The starting design is an 80-residue minibinder set against an N-acetyltransferase domain-containing protein from Bacillota.

Target sequence: MIYYNSGNLIIRSMLKSDIEEFVKGFSEQGWHKSQEQFTNYYNEQESSERLVIIAEINGNVAGYVTLLPFAKVGPFANKNIPEVVDFNVLIKYQRKGIGNKIMDTVENLAKGKSEHISLAVGLHSGYGSAQRMYVKRGYVPDGSGVWYKEKQLQPYSTCENDDDLILYLLKSF

Starting binder: NDDDEFAALAGITPLTPEEDEILQEILDILAEIQDDSDDPEIRLLAAEIQYALLKKFGGDDVGQQTRDEDKNSKKPPLLR

In silico complex, binder last:
């Protein structure tokens, strides 16, 4: 399905060929994301368990996001709230408006089906720009505090400040 | 403006329109090197330089990750 087409930028659903193209794209920037993950995204799209939104520019994969119709973990589990999961734009395609177009697309799809959309963002400084983007887009913390490896982190406890330390945010349409 | 003040307080260096254009030209050159080089070490170095520049001078459109379901994927140290 095509969600947006400006000639050189296409936002669309996932194709099977995207699996290898993203693995290659991430490997070229030193990040070895698993082929299994992208294969699972494709299969879940084909079984209607996940929406997968791909940005392509001039015929090349540039970025993606996935949308779970219903969050499966965290504070929004079992509340019929959609969750944005695994939003990425390849480094060489950043600062071209592609990330904002991807987010516009996924939010519009969720808006058609829910009064809310959610996501979780990492806390360390590598997520600083993402944190700012989401706040400016109207996402706010849900009040559950930080989560580590799918569990709410107890007050005053310690953990690694790694990618698994996250904060859940909610946007109301 | 308020966005520039907020970026500076958050450690993002604001750019003039002219500096922003120069940065975009540098990023485009690094992308061409990454596309054209036969040497995987040069391609990786180009990506690392792009990321360092985006981290320092980026804006809202830097392609940010939400939580990831791939427990076996590991970001390289530079992308952390």
């Amino acid at each position: 399905m095509i969600y947006y087409n400006s000639g050189n930028l296409i936002i669309r659903s996932m194709l099977k060929s995207d699996i290898e193209e993203f693995v290659k794209g991430f490997s070229e920037q030193g990040w070895h994301k698993s082929q299994e993950q992208f294969t699972n995204y494709y299969n879940e799209q084909e079984s209607s368990e996940r929406l997968v939104i791909i940005a392509e520019i001039n015929g090349n994969v540039a970025g993606y996001v996935t949308l779970l119709p219903f969050a499966k973990v965290g504070p929004f589990a079992n509340k019929n709230i959609p969750e944005v999961v695994d939003f990425n734009v390849l480094i060489k395609y950043q600062r071209k408006g592609i990330g904002n177009k991807i987010m516009d697309t996924v939010e519009n799809l969720a808006k058609g089906k829910s009064e809310h959309i959610s996501l979780a963002v990492g806390l360390h400084s590598g997520y600083g720009s993402a944190q700012r983007m989401y706040v400016k887009r109207g996402y706010v913390p849900d009040g559950s505090g930080v989560w580590y490896k799918e569990k709410q982190l107890q007050p005053y406890s310690t953990c690694e400040n790694d990618d698994d330390l996250i904060l859940y945010l909610l946007k109301s349409f | 403006n308020d966005d520039d003040e907020f970026a500076a307080l958050a450690g993002i260096t604001p750019l003039t329109p002219e500096e922003d254009e120069i940065l975009q030209e540098i990023l485009d050159i690094l992308a061409e090197i990454q596309d054209d080089s036969d040497d995987p070490e040069i391609r990786l170095l180009a990506a690392e330089i792009q990321y360092a520049l985006l981290k320092k001078f980026g804006g809202d459109d830097v392609g940010q990750q939400t939580r990831d379901e791939d427990k076996n994927s590991k970001k390289p140290p530079l992308l952390r």

The binder's helices rest on the target's Gln29 and Ile91 and offer acidic side chains to its Lys92, Arg95, Lys96 and Lys136. A long binder loop then runs past the target's 95–100 backbone, along the strand carrying Phe87, and around Trp31. All structures here are modeled, and every verdict on binding is a prediction drawn from those models, not a measurement. Each mutant is compared with the reference, the best design so far.

## Q34K

Binder Gln34, in the second helix, grazes the target's Glu28, Gln29 and Lys92. With lysine, predicted binding is weaker. Repulsion from Lys92 is possible, but the mutant cannot be placed reliably, so the cause is uncertain.

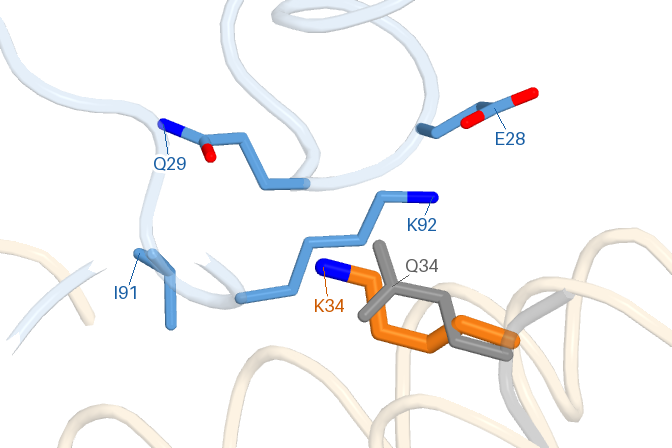
Q34K near Glu28, Gln29, Ile91 and Lys92, with the old side chain gray, the new one orange and target residues blue. The close-ups each come from a single predicted structure, whose polar contacts are dashed; the description keeps to bonds found in a majority of the models.

## R43K

Arg43, in the binder's third helix, only just reaches target Glu28. Lysine is predicted to strengthen binding, and this mutant becomes the reference. Lys43 lies against Glu28 and forms a salt bridge, suggesting that the shorter side chain positions the same charge better.

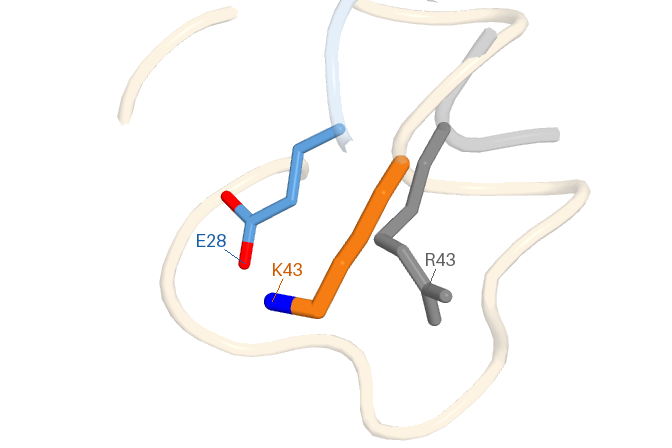
R43K beside target Glu28.

## L78F

Leu78, near the end of the binder's loop, has no lasting contact with the target. Phenylalanine brings a predicted gain and is carried forward. Its ring meets target Ile91, probably covering hydrophobic surface that leucine leaves open.

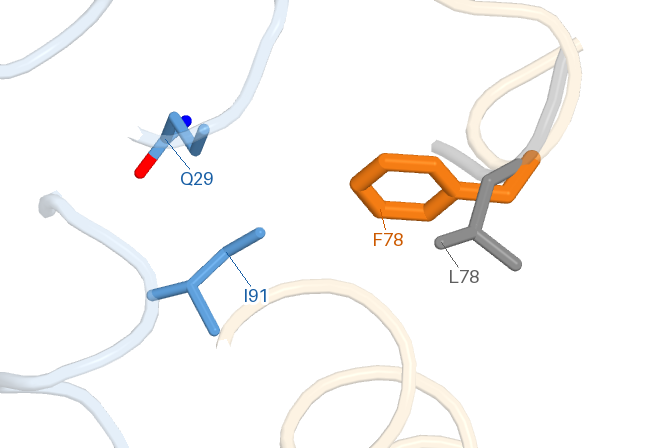
L78F with target Gln29 and Ile91.

## Q50D

The binder's third helix holds Gln50 against target Ile91 and Lys92. The aspartate mutant is expected to be a much weaker binder. It keeps Ile91 but loses Lys92, despite their opposite charges. Aspartate may be too short, leaving its charge beside a hydrophobic side chain.

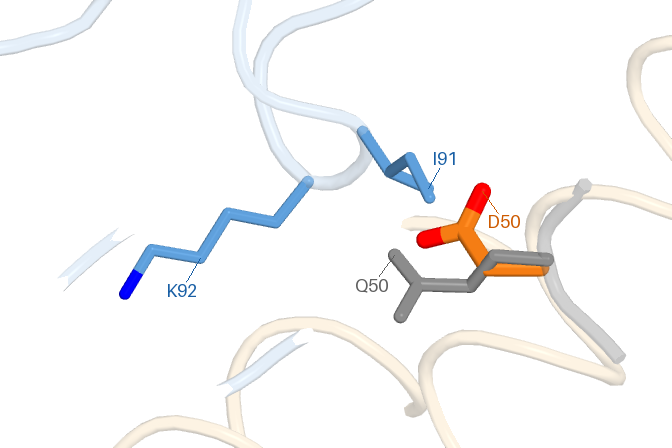
Q50D with target Ile91 and Lys92.

## E69I

Binder loop residue Glu69 forms a salt bridge with target Arg50 and touches Val85. Isoleucine leaves predicted binding about the same and is not kept. It contacts target Tyr41 and Val85, so hydrophobic packing may offset the lost charge pair.

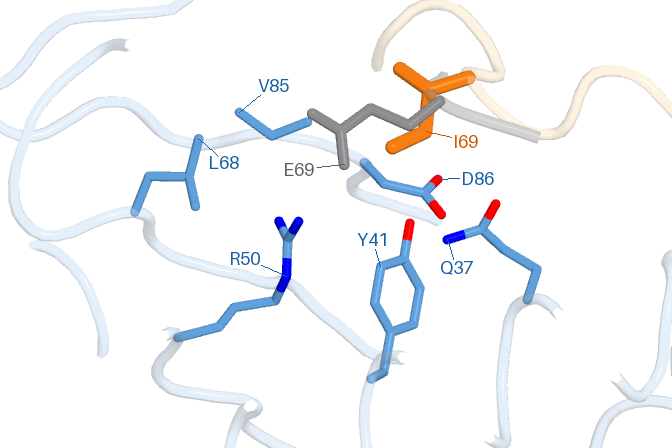
E69I among target residues including Tyr41, Arg50 and Val85.

## Q65G

Gln65, in the binder's loop, leans on target Phe87 and hydrogen-bonds through its backbone to Phe87 and Tyr134. Glycine makes little predicted difference, and the reference stands. The backbone bonds survive, which suggests that the glutamine side chain adds little.

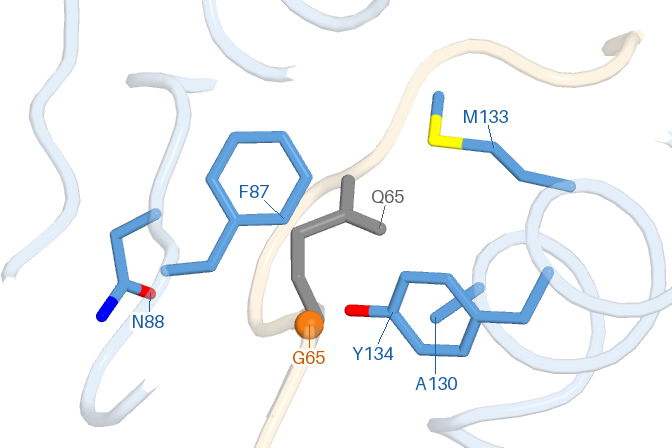
Q65G with target residues including Phe87 and Tyr134.

## D68S and P76V

In the binder's loop, Asp68 pairs with target Lys33 while sitting near the like-charged Asp86, and Pro76 rests on target Gly30 and Trp31. Together the mutations are predicted to weaken binding. Ser68 hydrogen-bonds to Asp86, while Val76 moves to target His124, Gly126 and Tyr127. Nearby bonds to target Trp31 and His32 disappear, so a displaced loop may be responsible, though this pair cannot assign the blame.

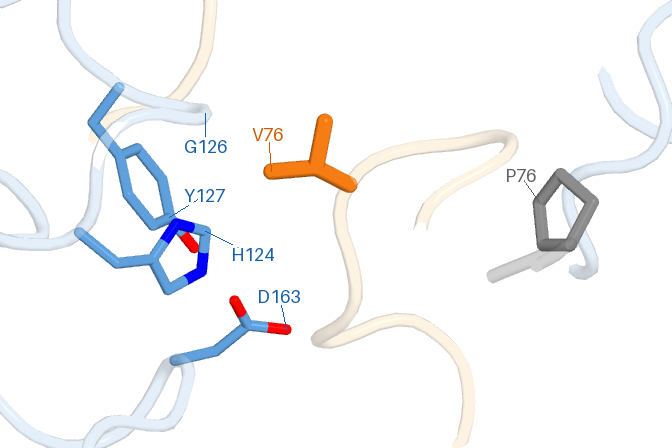
P76V near target His124, Gly126 and Tyr127, with the old binder laid onto the new pose.

## Q64V and Q65W

Binder Gln64 touches target Trp31 and Tyr127, and its neighbor Gln65 contacts target Phe87 and Tyr134. Predicted binding is essentially unchanged, so neither mutation stays. Val64 turns to target Phe87 and Met133, while Trp65 takes up Trp31, Asn88 and Tyr127. The positions roughly trade partners, perhaps an even exchange.

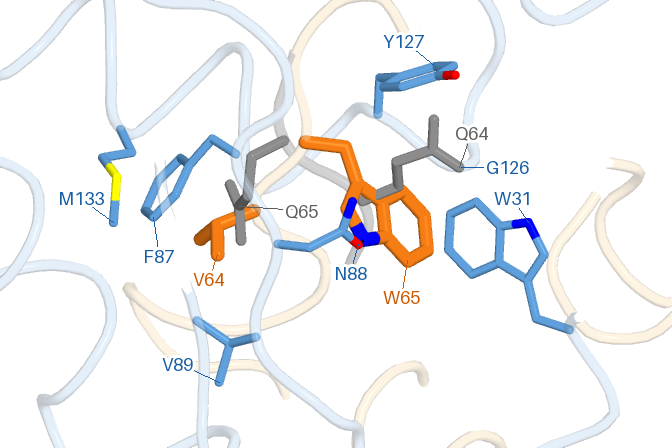
Q64V and Q65W among target residues including Trp31, Phe87, Tyr127 and Met133.

## L27V

Leu27, in the binder's second helix, brushes target Arg95. Valine gives a predicted loss. It makes no consistent target contact, and its branching near the backbone is less suited to a helix; either could contribute.

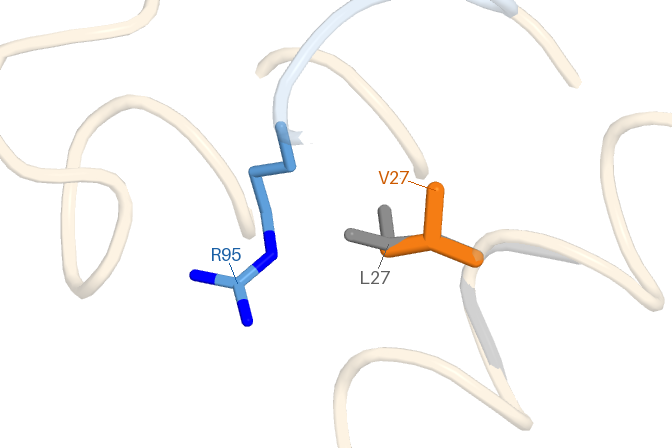
L27V beside target Arg95.

## D20E and D68S

Binder Asp20, in the second helix, forms a salt bridge with target Arg95, as loop residue Asp68 does with target Lys33. The double mutant is predicted to bind about as well as the reference and is set aside. Glu20 preserves its bridge, and Ser68 swaps Lys33 for a hydrogen bond to target Asp86. Binder Asp70 picks up the Lys33 bridge, which may compensate.

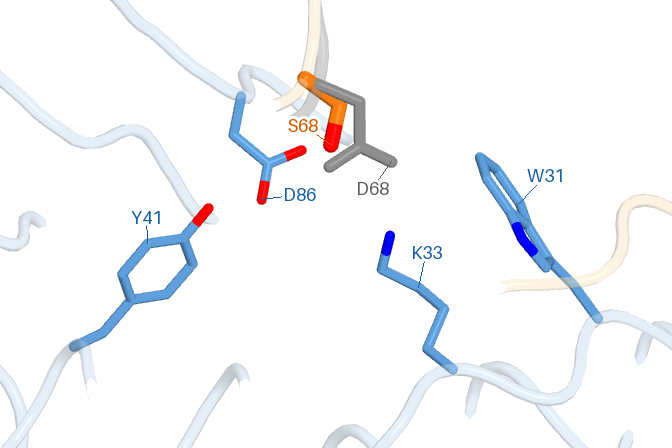
D68S with target Trp31, Lys33, Tyr41 and Asp86.

## L27W

Binder Leu27, with its marginal contact to target Arg95, now becomes tryptophan. This mutant is predicted to bind more weakly. Trp27 reaches target Ile91, Gln94 and Arg95 and bonds to the nearby backbone, but binder Leu54 loses its hold on Gln94 and Arg95. The large ring seems to gain contacts at a neighbor's expense.

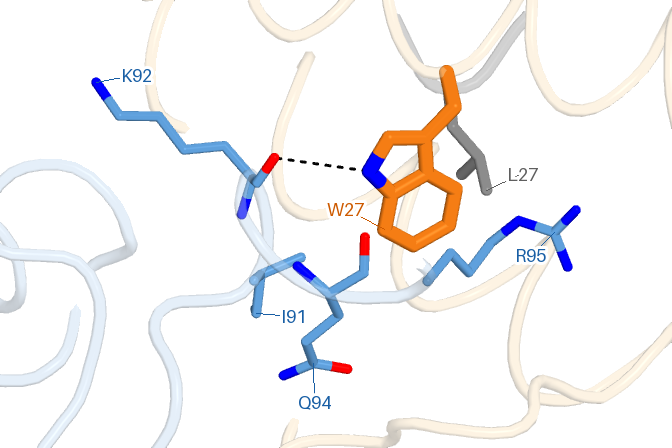
L27W with target Ile91, Lys92, Gln94 and Arg95.

## K43L

Binder Lys43 lies against target Glu28 in a salt bridge. Predicted binding is weaker with leucine, which still touches Glu28 but cannot pair with its charge. Taken with the arginine result, this suggests that the site needs a positive charge in the right place.

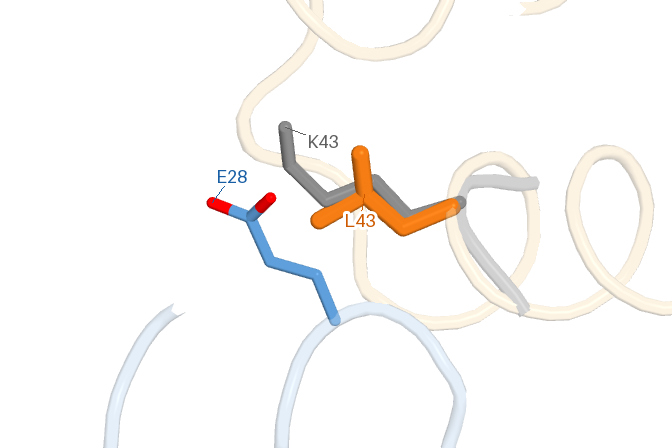
K43L beside target Glu28.

## V62I and Q65Y

In the binder's loop, Val62 skims target Gln94 and Ser129, while Gln65 contacts target Phe87 and Tyr134. The pair is predicted to bind far more tightly and becomes the reference.

Ile62 fits against target Arg95 and Ser129, with a backbone hydrogen bond to the serine. Tyr65 lies along target Phe87, Asn88 and Val89 and retains the backbone bond to Tyr134. Binder Gln64 also gains a backbone bond to target Gly126. The larger side chains plausibly fill this region better, but neither can take sole credit.

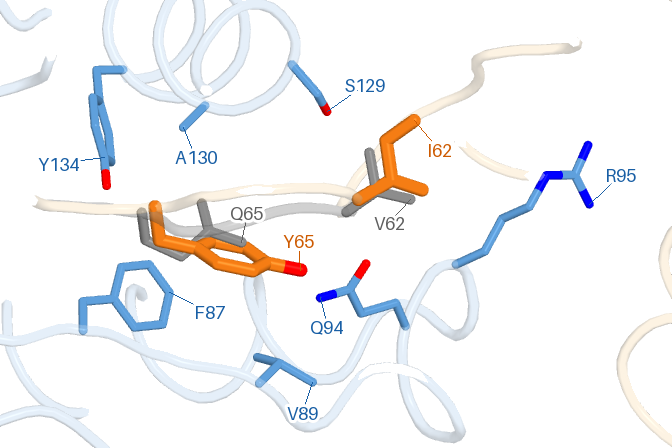
V62I and Q65Y among target residues including Phe87, Val89, Arg95 and Ser129.

## D68S

In this reference, binder Asp68 touches and hydrogen-bonds to target Trp31 and forms a salt bridge with Lys33. Serine alone produces no clear predicted change and is not adopted. It stays against Trp31 and hydrogen-bonds to Lys33, apparently an adequate substitute. That points toward P76V as the cause of the earlier predicted loss, although the reference has since changed.

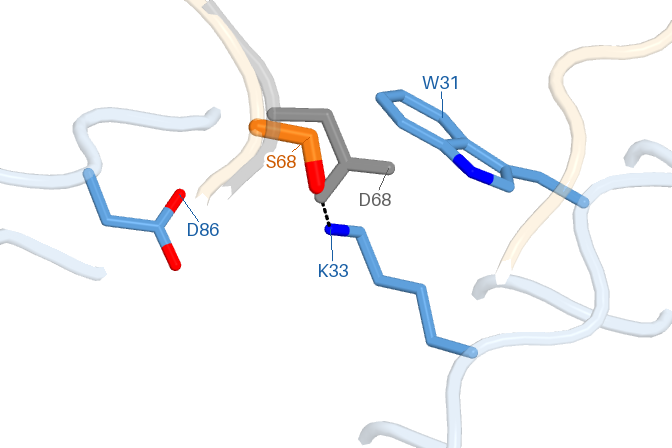
D68S with target Trp31, Lys33 and Asp86.

## Q64T

Binder Gln64 rests on target Gly126 and Tyr127, bonding backbone to backbone with the glycine. Predicted binding holds level with threonine, so glutamine remains. Thr64 keeps both that bond and the Tyr127 contact, which may be most of what this position supplies.

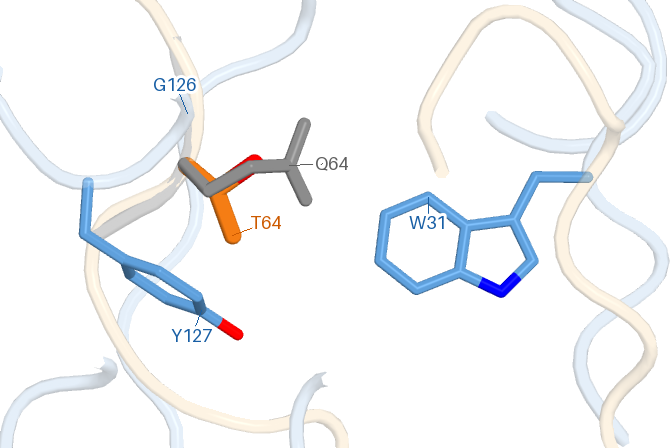
Q64T with target Trp31, Gly126 and Tyr127.

## L44Q and G63T

Leu44, in the binder's third helix, sits on target Gln29, and the backbone of loop residue Gly63 bonds to target Gln94. Changing both causes a large predicted loss. Gln44 shifts to target Gly30, Thr63 meets target Phe87 and Met133, and binder Asp61 rearranges its hydrogen bonds. Lost leucine packing, a loop shape that needs glycine, or both could explain it.

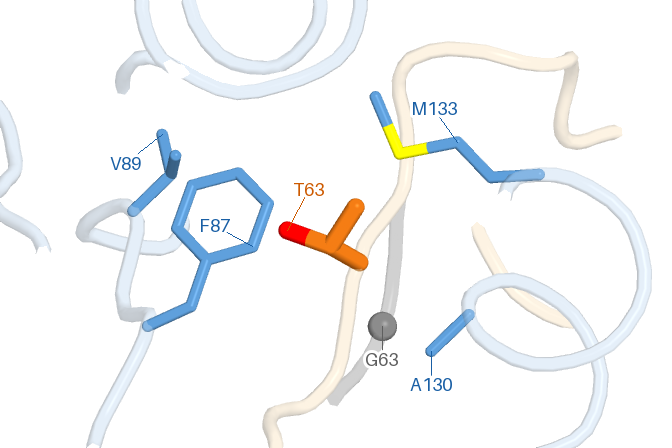
G63T near target Phe87, Val89, Ala130 and Met133, with the old binder laid onto the new pose.

## Q64F and Y65G

Binder Gln64 contacts target Gly126 and Tyr127, while Tyr65 covers the target strand from Phe87 to Val89. This mutant is expected to be a weaker binder. Gly65 offers only backbone bonds, and Phe64 swings over to target Phe87, Val89, Gln94, Gly99 and Met133. Its ring appears to be an incomplete replacement for the tyrosine.

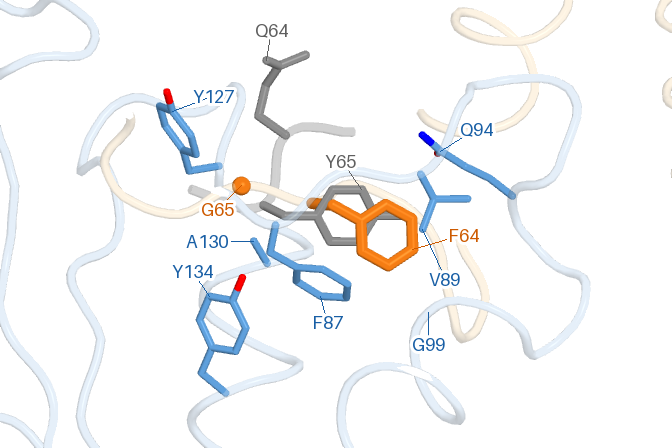
Q64F and Y65G among target residues including Phe87, Val89, Gln94 and Tyr134.

## Q64F

Here binder Gln64, on target Gly126 and Tyr127, becomes phenylalanine with Tyr65 left in place. Predicted binding is about equal to that of the reference, which is retained. Phe64 keeps the old partners and adds target Trp31. This mutant differs from the previous one only at position 65, implicating tyrosine's removal in that predicted loss.

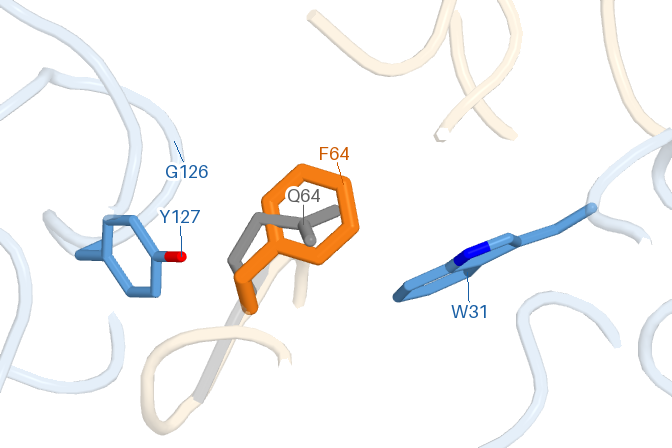
Q64F with target Trp31, Gly126 and Tyr127.

## What the target wants

The best design in the series carries R43K, V62I, Q65Y and L78F. Its interface is modeled with confidence, and its predicted binding is far stronger than that of the starting design.

Final binder: NDDDEFAALAGITPLTPEEDEILQEILDILAEIQDDSDDPEIKLLAAEIQYALLKKFGGDDIGQYTRDEDKNSKKPPFLR

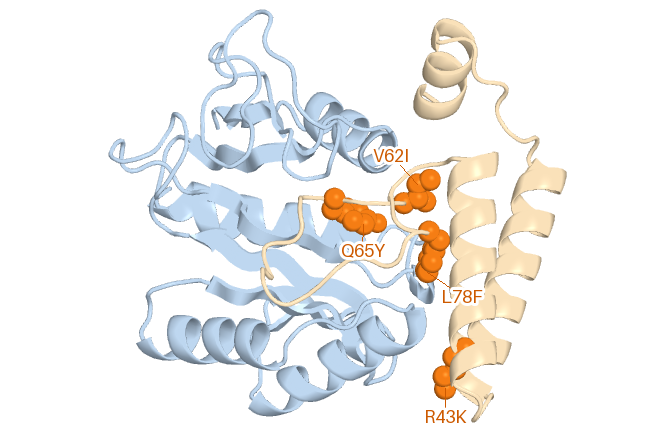
The final complex, with the target pale blue, the binder pale orange and side chains that differ from the start as orange spheres.

On the binder's helices, the predictions favor lysine at 43 to pair with target Glu28, glutamine at 50 to span target Ile91 and Lys92, and leucine at 27 over valine or tryptophan. The best design also keeps acidic residues facing the target's Lys92, Arg95, Lys96, Arg132 and Lys136, though no mutation tests removing those charges.

In the binder's loop, they favor phenylalanine at 78 against target Ile91, and isoleucine at 62 together with tyrosine at 65, covering target Arg95, Ser129 and the Phe87 strand. Binder positions 64, 68 and 69 tolerate some substitution without a predicted gain.

The predictions argue against lysine at binder position 34, aspartate at 50 and losing the charge at 43. The binder's Leu44, Gly63 and Pro76 are safest left alone, although that evidence comes from paired mutations. Added bulk is favored only selectively, and new contacts are worth checking for the existing ones they displace.